Reading a minibinder interface on a streptococcal NFACT protein

The surface covered by this binder was a stretch of beta strands and the loops beside them, on an NFACT family protein from Streptococcus. The loops supplied several aromatic rings, while the strands carried a mixture of charged, polar and aliphatic side chains. Variants of a helical, 63-residue minibinder were ranked against this surface, each mutant made from the running best and compared with it. The structures and the effects on binding were all predicted rather than measured, and they may be mistaken.

The target sequence, possibly a single domain of the protein: MSFDGFFLHYLTQELRQQILYGRIQKVNQPFERELVLTIRNNRQNYKLLLSAHPVFGRVQVTKAEFQNPQNPNTYTMIMRKYLQGAVIEDLQQIENDRILELTISNKNEIGDQIKVTLMVEIMGKHSNIILLDKAEGKIIESIKHVGFSQNSYRTILPLS

The starting binder: SDREAARATIRILDRSPAEGFRAAFFFVFEAEGVDYQSKKAIMDAVNRGDPEKVKEELRKLLQ

Folding the sequences together gives this model.
Amino acid sequence: MSFDGFFLHYLTQELRQQILYGRIQKVNQPFERELVLTIRNNRQNYKLLLSAHPVFGRVQVTKAEFQNPQNPNTYTMIMRKYLQGAVIEDLQQIENDRILELTISNKNEIGDQIKVTLMVEIMGKHSNIILLDKAEGKIIESIKHVGFSQNSYRTILPLS
Amino acid sequence: SDREAARATIRILDRSPAEGFRAAFFFVFEAEGVDYQSKKAIMDAVNRGDPEKVKEELRKLLQ
């Protein structure tokens, strides 16, 4: 089954029932283009797969368990910094596109509320998972680095 | 079961590598009793586009 905007529409409605206002407890990157969030909500855990695979990219709830050897790369460390312990405040399909956007709130080291956007684009070879600062709209990190943005991507990460 | 899914995936790979790669991707994210290293080997082979290696890794789960 191809992953299209109609499928994403109905999936988003289901995910809102499952994970809206849930708390992200774990962030793992089991494979190059796959991020798995463990989300606690309604007294149960959901594992949300976000995949930017160029052929099989998708969003889905999974029961699979991933135990990872703990030498996380830079992407995983940044995603954990922003997402671990955070609350999912909103989750929307962007118009009729194959784009899922999560609005996530957390606290920084001094207790200030910060908001980020986690944007999942399911667009074949252009698929991506992008973390943005909500206040300034700057890209913090992406699972796939695109050519024109590699240097500007490093500039975007001054918010460490 | 994970073993039945692995067998079915191998059969799909034999008939159609493109559909077989999709089945292997789903297998990685649906199998509950398969260790991470086996899943990583399968995913690495899927990402290389190597159906014979995917089948090899799946067959190891049937031993």
């Amino acid at each position: 089954m191809s992953f299209d905007g109609f499928f994403l529409h109905y999936l988003t409605q289901e995910l809102r029932q499952q994970i809206l206002y849930g708390r992200i407890q774990k962030v793992n990157q089991p494979f190059e283009r796959e991020l798995v969030l463990t989300i606690r909500n309604n007294r149960q855990n959901y594992k949300l797969l976000l995949s930017a695979h160029p052929v099989f990219g998708r969003v889905q709830v999974t029961k699979a368990e991933f135990q990872n050897p703990q030498n996380p790369n830079t992407y995983t460390m940044i995603m954990r910094k922003y997402l671990q312990g955070a609350v999912i405040e909103d989750l929307q399909q962007i118009e009729n596109d194959r784009i899922l956007e999560l609005t996530i709130s957390n606290k920084n080291e001094i207790g200030d509320q910060i908001k980020v956007t986690l944007m999942v684009e399911i667009m074949g070879k252009h698929s991506n998972i992008i973390l943005l600062d909500k206040a300034e709209g700057k890209i913090i990190e992406s699972i796939k680095h695109v050519g024109f943005s590699q240097n500007s991507y490093r500039t975007i990460l001054p918010l460490s | 079961s994970d073993r039945e899914a692995a067998r079915a995936t191998i059969r799909i790979l034999d008939r159609s590598p493109a559909e077989g790669f999709r089945a292997a991707f789903f297998f990685v994210f649906e199998a509950e009793g398969v260790d991470y290293q086996s899943k990583k080997a399968i995913m690495d082979a899927v990402n290389r586009g190597d159906p014979e290696k995917v089948k090899e890794e799946l067959r190891k789960l049937l031993q």

The binder met the target with its second and third helices. On helix 2, Phe21, Arg22 and Phe25 gathered around target Phe56, while Phe29 lay among target Phe31, Glu34, Leu49 and Phe66. On helix 3, Tyr36 and Met43 rested against target Phe31, and Asn47 formed a hydrogen bond with target His53.

The first mutant carried Lys39Gly, in binder helix 3, where the lysine only grazed target Phe31, Ala64, Glu65 and Phe66. The predicted effect was strongly negative. No reliable bound arrangement emerged, so there were no new contacts to examine. Glycine tends to destabilize helices, and it also removed a positive charge near target Glu65; either could have mattered.

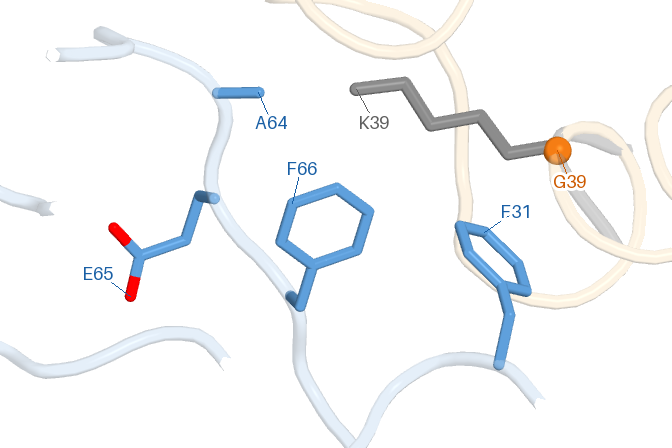
Lys39Gly laid onto the earlier pose, with the old side chain in gray, the new residue in orange, and target Phe31, Ala64, Glu65 and Phe66 in blue. Each close-up shows one of several predicted models, with close polar atoms joined by dashes; a bond that most other predictions lack is treated as absent in the text.

Lys39Phe put an aromatic ring in place of the same lysine, on the fringe of target Phe31 and Phe66. Predicted affinity decreased sharply, and the binder could not be placed with confidence. Nearby rings were apparently no guarantee that another would fit, and a flexible, charged chain may have suited this spot better than a rigid one.

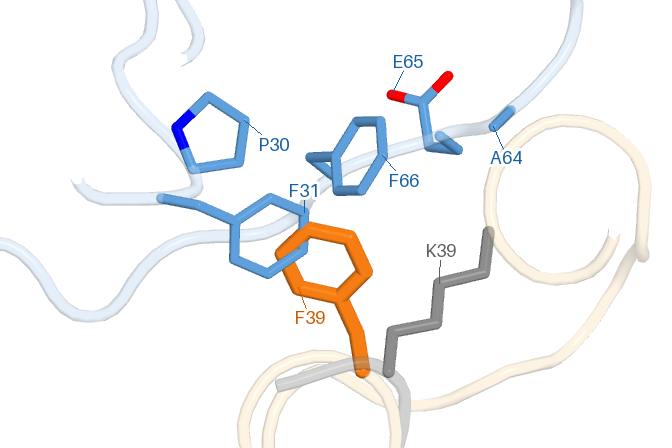
Lys39Phe laid onto the earlier pose, beside target Pro30, Phe31, Ala64, Glu65 and Phe66.

On binder helix 2, Val28Trp replaced a small branched residue that sat against target Phe31. The replacement was computed to be highly unfavorable. It left the position of the binder uncertain, plausibly because the large indole ring could not be accommodated where the helix ran close to the target loop.

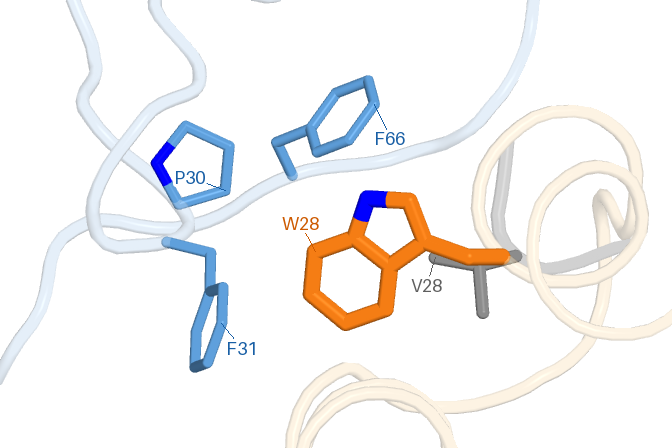
Val28Trp with target Pro30, Phe31 and Phe66.

Lys40Glu reversed the charge of a helix 3 residue that made only glancing contact with target Phe31. This was predicted to weaken binding greatly, and no convincing complex was obtained. So light a contact did not explain the loss. Longer-range electrostatics, with the target or within the binder, may have been responsible.

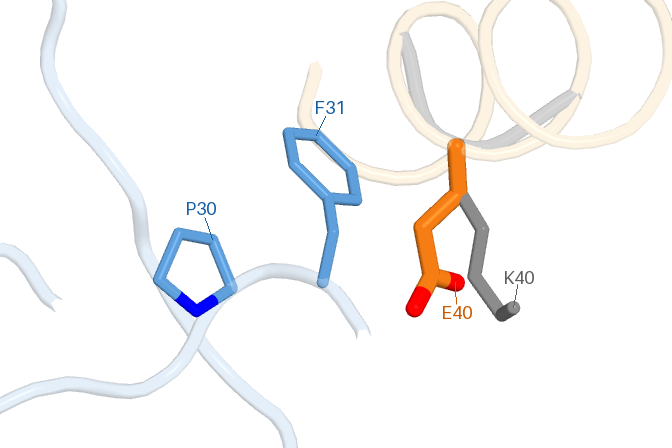
Lys40Glu superimposed on the earlier pose, near target Pro30 and Phe31.

Phe26Gln exchanged a ring on binder helix 2, which lay against target Arg58, for a polar amide. Predicted binding was much reduced, with no dependable placement of the binder. Although arginine is charged, its aliphatic stem and flat guanidinium face can pack against nonpolar groups, and glutamine probably offered too little of that surface.

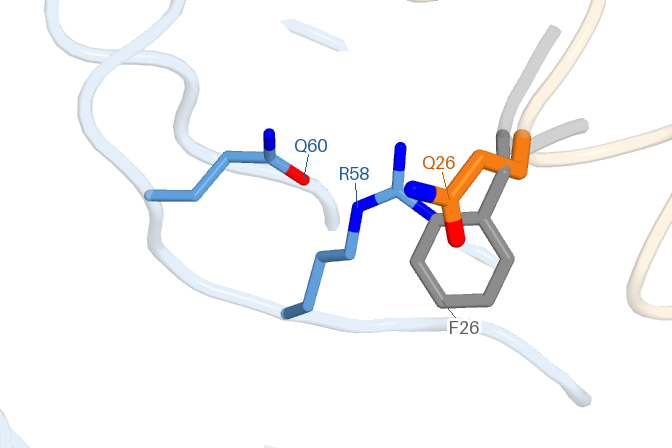
Phe26Gln with target Arg58 and Gln60.

With the starting design still the running best, Lys39Leu put a branched hydrocarbon where the lysine had skimmed target Phe31, Ala64, Glu65 and Phe66. The predicted effect was negative, though less so than with glycine or phenylalanine. Leucine brushed only the target phenylalanines, and the binder shifted, taking its Tyr36 off target Phe31 and bringing its Arg22 near the like charge of target Arg58. All three replacements at position 39 had removed a long, positively charged side chain, which suggested that its reach or charge was useful.

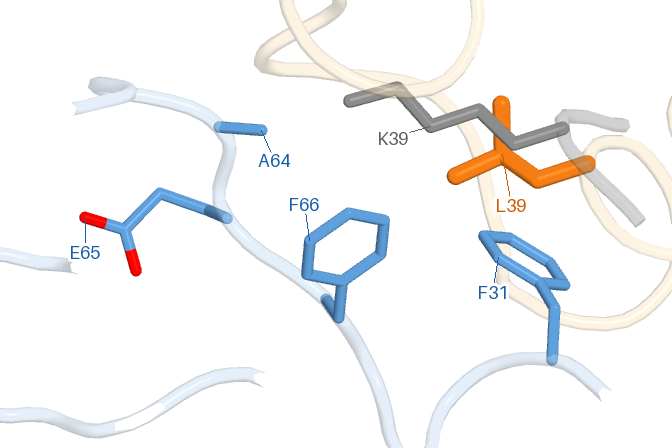
Lys39Leu with target Phe31, Ala64, Glu65 and Phe66.

Arg22Ala cut back a helix 2 side chain that leaned on target Phe56. Predicted affinity increased, and this mutant became the running best. Alanine still reached Phe56, and contacts changed elsewhere: binder Phe25 met target Glu34, binder Tyr36 met target Gln67, and binder Lys39 settled against target Phe66, while binder Phe26 eased away from target Arg58. A methyl group seemed sufficient here, and removing bulk and positive charge from the neighborhood of Arg58 may have let the helices seat better.

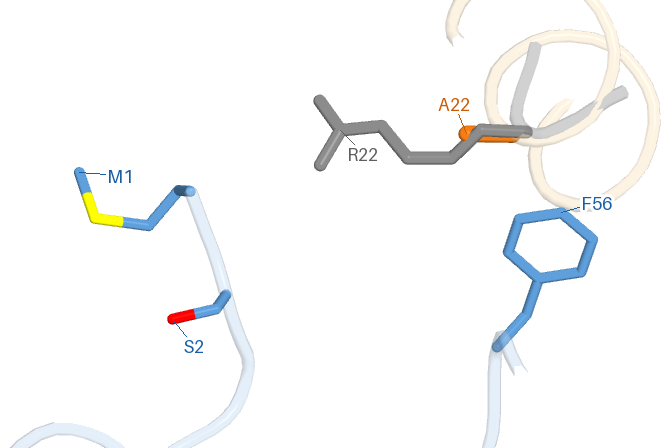
Arg22Ala with target Met1, Ser2 and Phe56.

On that background, Phe25Tyr added a hydroxyl to a binder ring surrounded by target Glu34, His53, Phe56 and Arg58. The replacement was predicted to strengthen binding and was carried forward with Ala22. Tyrosine preserved the ring's packing and formed hydrogen bonds with target Glu34 and Ser51. The likely advantage was that it matched both parts of its surroundings, presenting a ring to the aromatic loop residues and a polar tip to the strands.

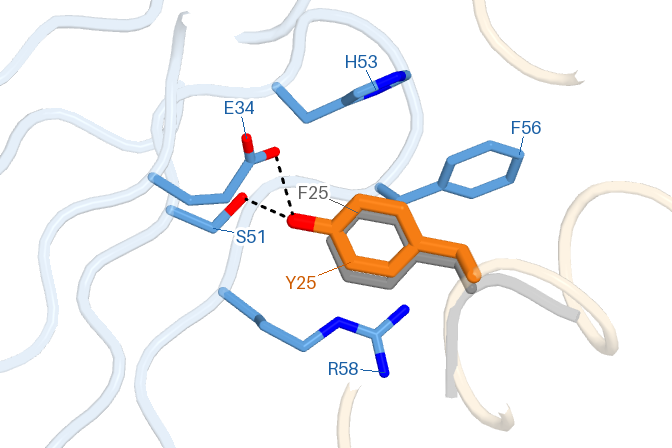
Phe25Tyr among target Glu34, Ser51, His53, Phe56 and Arg58.

Val46Ile added one carbon to a helix 3 residue that just reached target Phe56. Predicted binding was essentially unchanged, and the running best kept its valine. Isoleucine did make fuller contact with Phe56, but that ring already had binder residues 21, 22 and 25 against it, so further coverage perhaps had little to add.

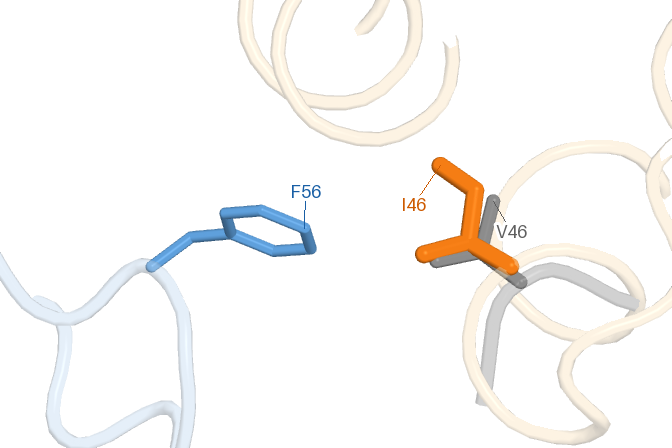
Val46Ile beside target Phe56.

Tyr25Leu substituted an aliphatic side chain for the binder tyrosine, which hydrogen-bonded to target Glu34 and Ser51 and lay against His53, Phe56 and Arg58. A large decrease in predicted affinity followed, and the complex had no well-defined geometry. Leucine lacks both the flat ring and the hydroxyl, so hydrophobic character alone appeared insufficient at this position.

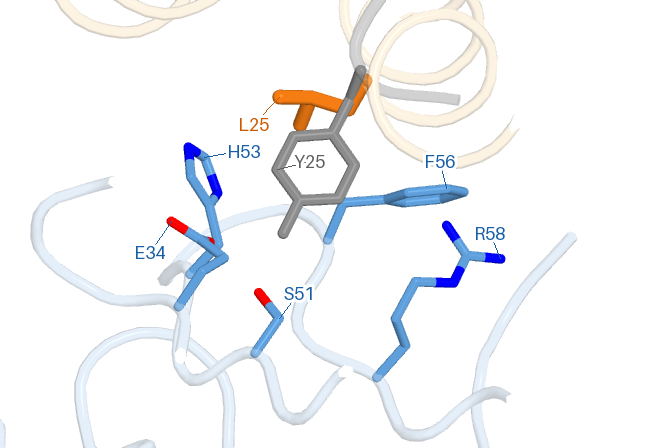
Tyr25Leu among target Glu34, Ser51, His53, Phe56 and Arg58.

The next mutant combined Phe26Leu and Lys40Arg. In the running best, binder Phe26 had only a faint contact with target Arg58, as did binder Lys40 with target Phe31. The pair was computed to be favorable, and both replacements joined the running best. Leu26 packed against Arg58, whereas Arg40 stayed at the margin of Phe31. Binder Tyr25 lost its contact with Arg58, and binder Phe29 traded a backbone hydrogen bond to target Thr62 for packing against that residue. Leucine may have supplied the nonpolar surface that glutamine lacked, while arginine preserved the charge at position 40, but neither was tried alone and the credit could not be divided.

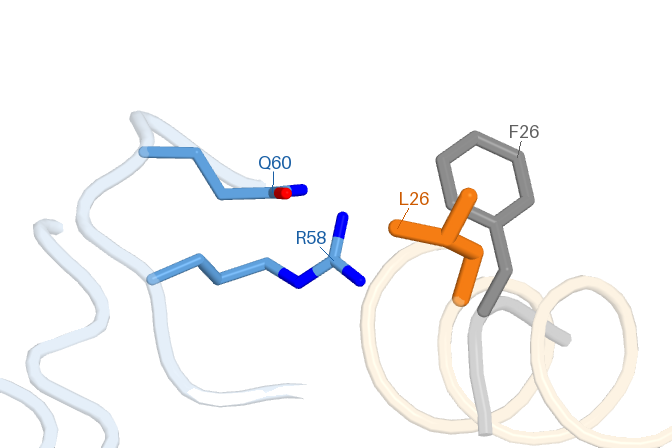
Phe26Leu with target Arg58 and Gln60.

Tyr25Glu placed an acid where the binder's ring had touched target His53 and Phe56 and its hydroxyl had bonded to Glu34 and Ser51. The predicted effect was large and negative, with no trustworthy pose to inspect. Glutamate would have given up the aromatic packing while bringing a negative charge toward target Glu34, a probable source of repulsion.

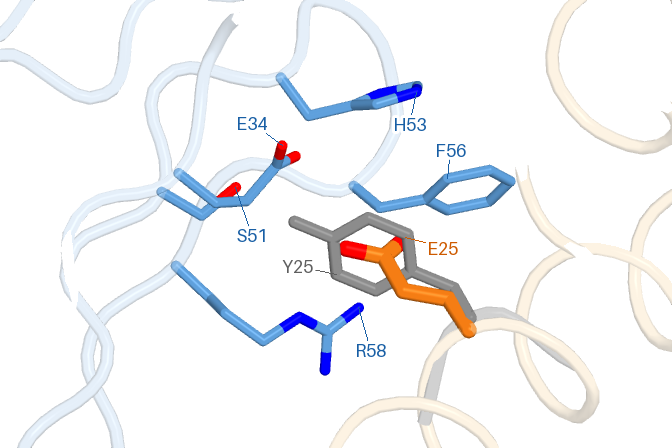
Tyr25Glu laid onto the earlier pose, with target Glu34, Ser51, His53, Phe56 and Arg58.

Tyr25Thr and Tyr36His changed both binder tyrosines at once. Tyr25 occupied its site among target Glu34, Ser51, His53 and Phe56, while Tyr36 covered target Pro30 and Phe31 and hydrogen-bonded to the Pro30 backbone. Together they were predicted to weaken binding severely. Thr25 retained only Phe56, and His36 touched Pro30, Phe31 and Gln67 without the backbone bond. Binder Phe29 also rearranged, packing against target Ser51 and Arg58 instead of Thr62 and Phe66 and regaining its backbone bond to Thr62. Both shorter side chains seemed unable to reach the old hydrogen-bond partners, though their separate costs remained unknown.

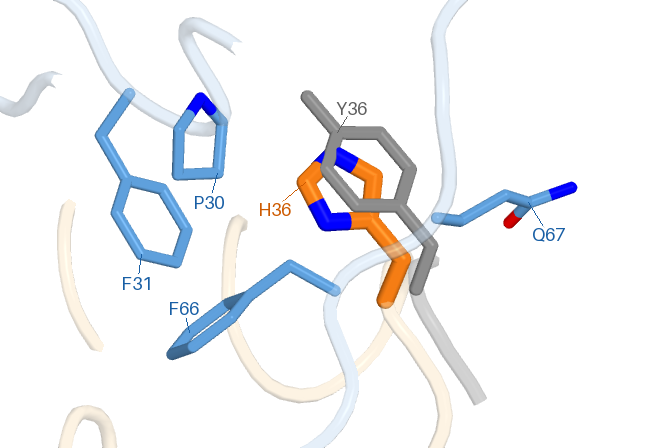
Tyr36His with target Pro30, Phe31, Phe66 and Gln67.

Arg40Glu reversed the charge on the helix 3 arginine at the edge of target Phe31. Predicted binding was greatly reduced. Glutamate still grazed Phe31, but the binder moved and its Phe29 lost the packing against target Thr62. Glutamate had now fared badly in place of both lysine and arginine, pointing to a role for charge that the local contacts did not reveal.

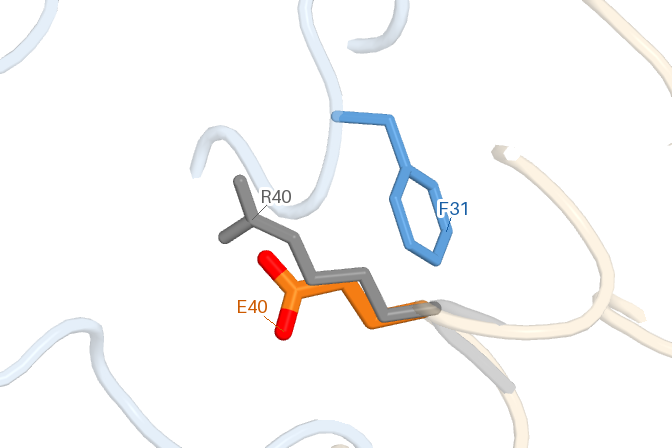
Arg40Glu beside target Phe31.

Phe21Trp and Tyr25Val altered neighboring turns of binder helix 2. Both original rings rested on target Phe56, and the tyrosine also engaged Glu34, Ser51 and His53. The combination was computed to be very unfavorable and yielded no credible bound structure. Valine could not have reproduced the tyrosine's hydrogen bonds, which might have accounted for the whole loss, so the mutant said little about tryptophan at position 21.

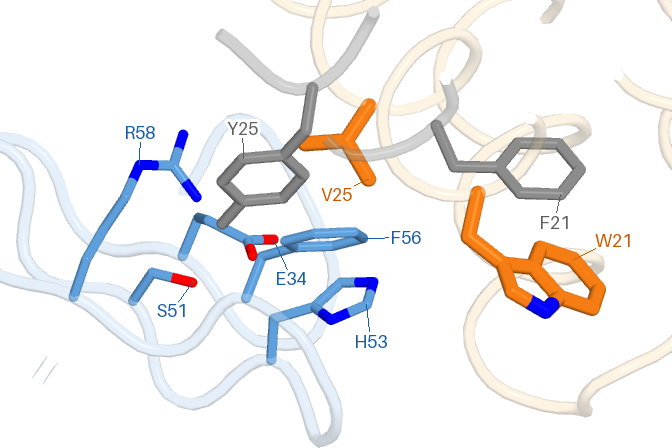
Tyr25Val and Phe21Trp with target Glu34, Ser51, His53, Phe56 and Arg58.

Ala22Leu with Tyr25Leu enlarged the binder alanine next to target Phe56 and replaced the tyrosine that spanned Phe56, His53, Ser51 and Glu34. Predicted affinity decreased steeply, and the docking of the binder was left unresolved. Tyr25Leu had already done similar damage alone. Extra bulk at position 22 did not rescue it, but could not be judged separately.

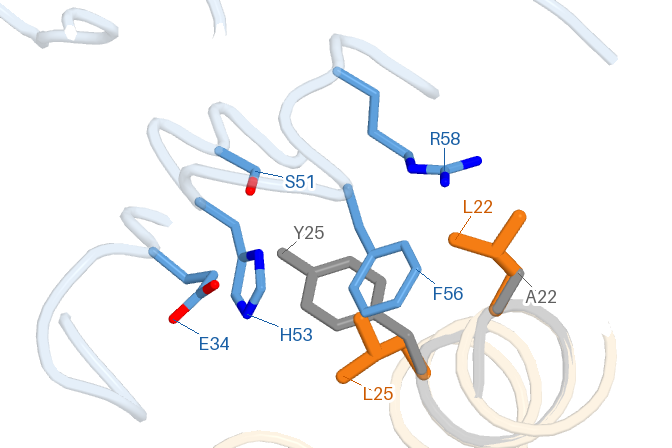
Tyr25Leu and Ala22Leu overlaid on the earlier pose, with target Glu34, Ser51, His53, Phe56 and Arg58.

Phe29Leu and Ala31Val fell in binder helix 2 and the loop after it. Phe29 was nestled among target Phe31, Glu34, Leu49, Thr62 and Phe66, with a main-chain hydrogen bond to the backbone of Ala64, a residue that binder Ala31 scarcely reached. The predicted effect was negative, and neither replacement was kept. Leu29 packed only against Leu49 and made a backbone hydrogen bond to Thr62, while Val31 remained peripheral. Loss of the broad ring was the more plausible cause, although a contribution from valine could not be excluded.

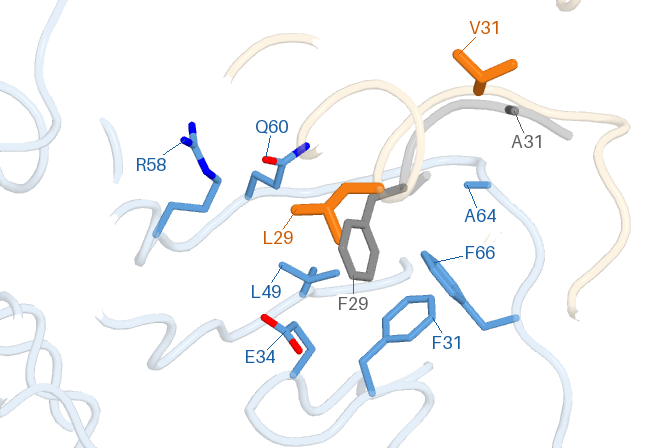
Phe29Leu and Ala31Val with target Phe31, Glu34, Leu49, Arg58, Gln60, Ala64 and Phe66.

The best design overall carried Arg22Ala, Phe25Tyr, Phe26Leu and Lys40Arg. Its predicted binding was greatly improved over the start, and its interface was modelled with confidence.

Its sequence: SDREAARATIRILDRSPAEGFAAAYLFVFEAEGVDYQSKRAIMDAVNRGDPEKVKEELRKLLQ

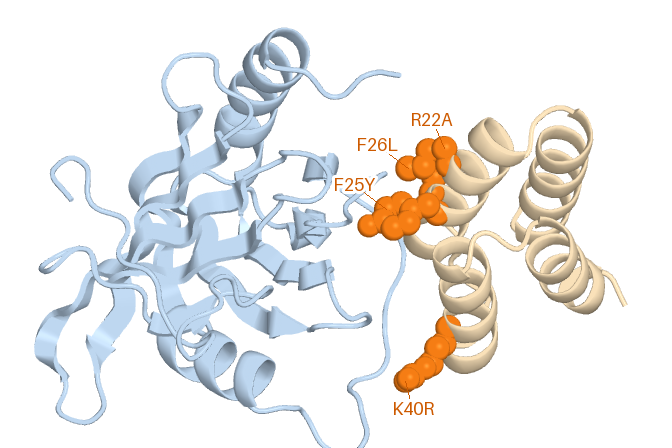
The whole final complex, with the target in pale blue, the binder in pale orange, and the side chains that differ from the start as orange spheres.

Against this target, the predictions favored a helix presenting tyrosine at binder position 25 and phenylalanine at 29. Tyr25 combined packing against target His53 and Phe56 with hydrogen bonds to Glu34 and Ser51, and every mutant without an aromatic ring there ranked far lower. Phe29 filled the space between target Phe31, Leu49 and Phe66, and binder Tyr36 held the target loop at Pro30, although both were changed only in double mutants. Around them, the preferred binder residues were modest in size and nonpolar: alanine at 22, valine at 28 and, in company with Arg40, leucine at 26. Binder Phe21, Glu32 and Met43 added packing, while Glu30 and Asn47 hydrogen-bonded to target Gln60 and His53, respectively; none of these was tested alone.

The predictions also favored long, positively charged side chains at binder positions 39 and 40, however light their initial contacts looked. They argued against glycine or the hydrophobic residues tried at 39, an acid at 25 or 40, glutamine at 26, and the bulk of tryptophan at 28.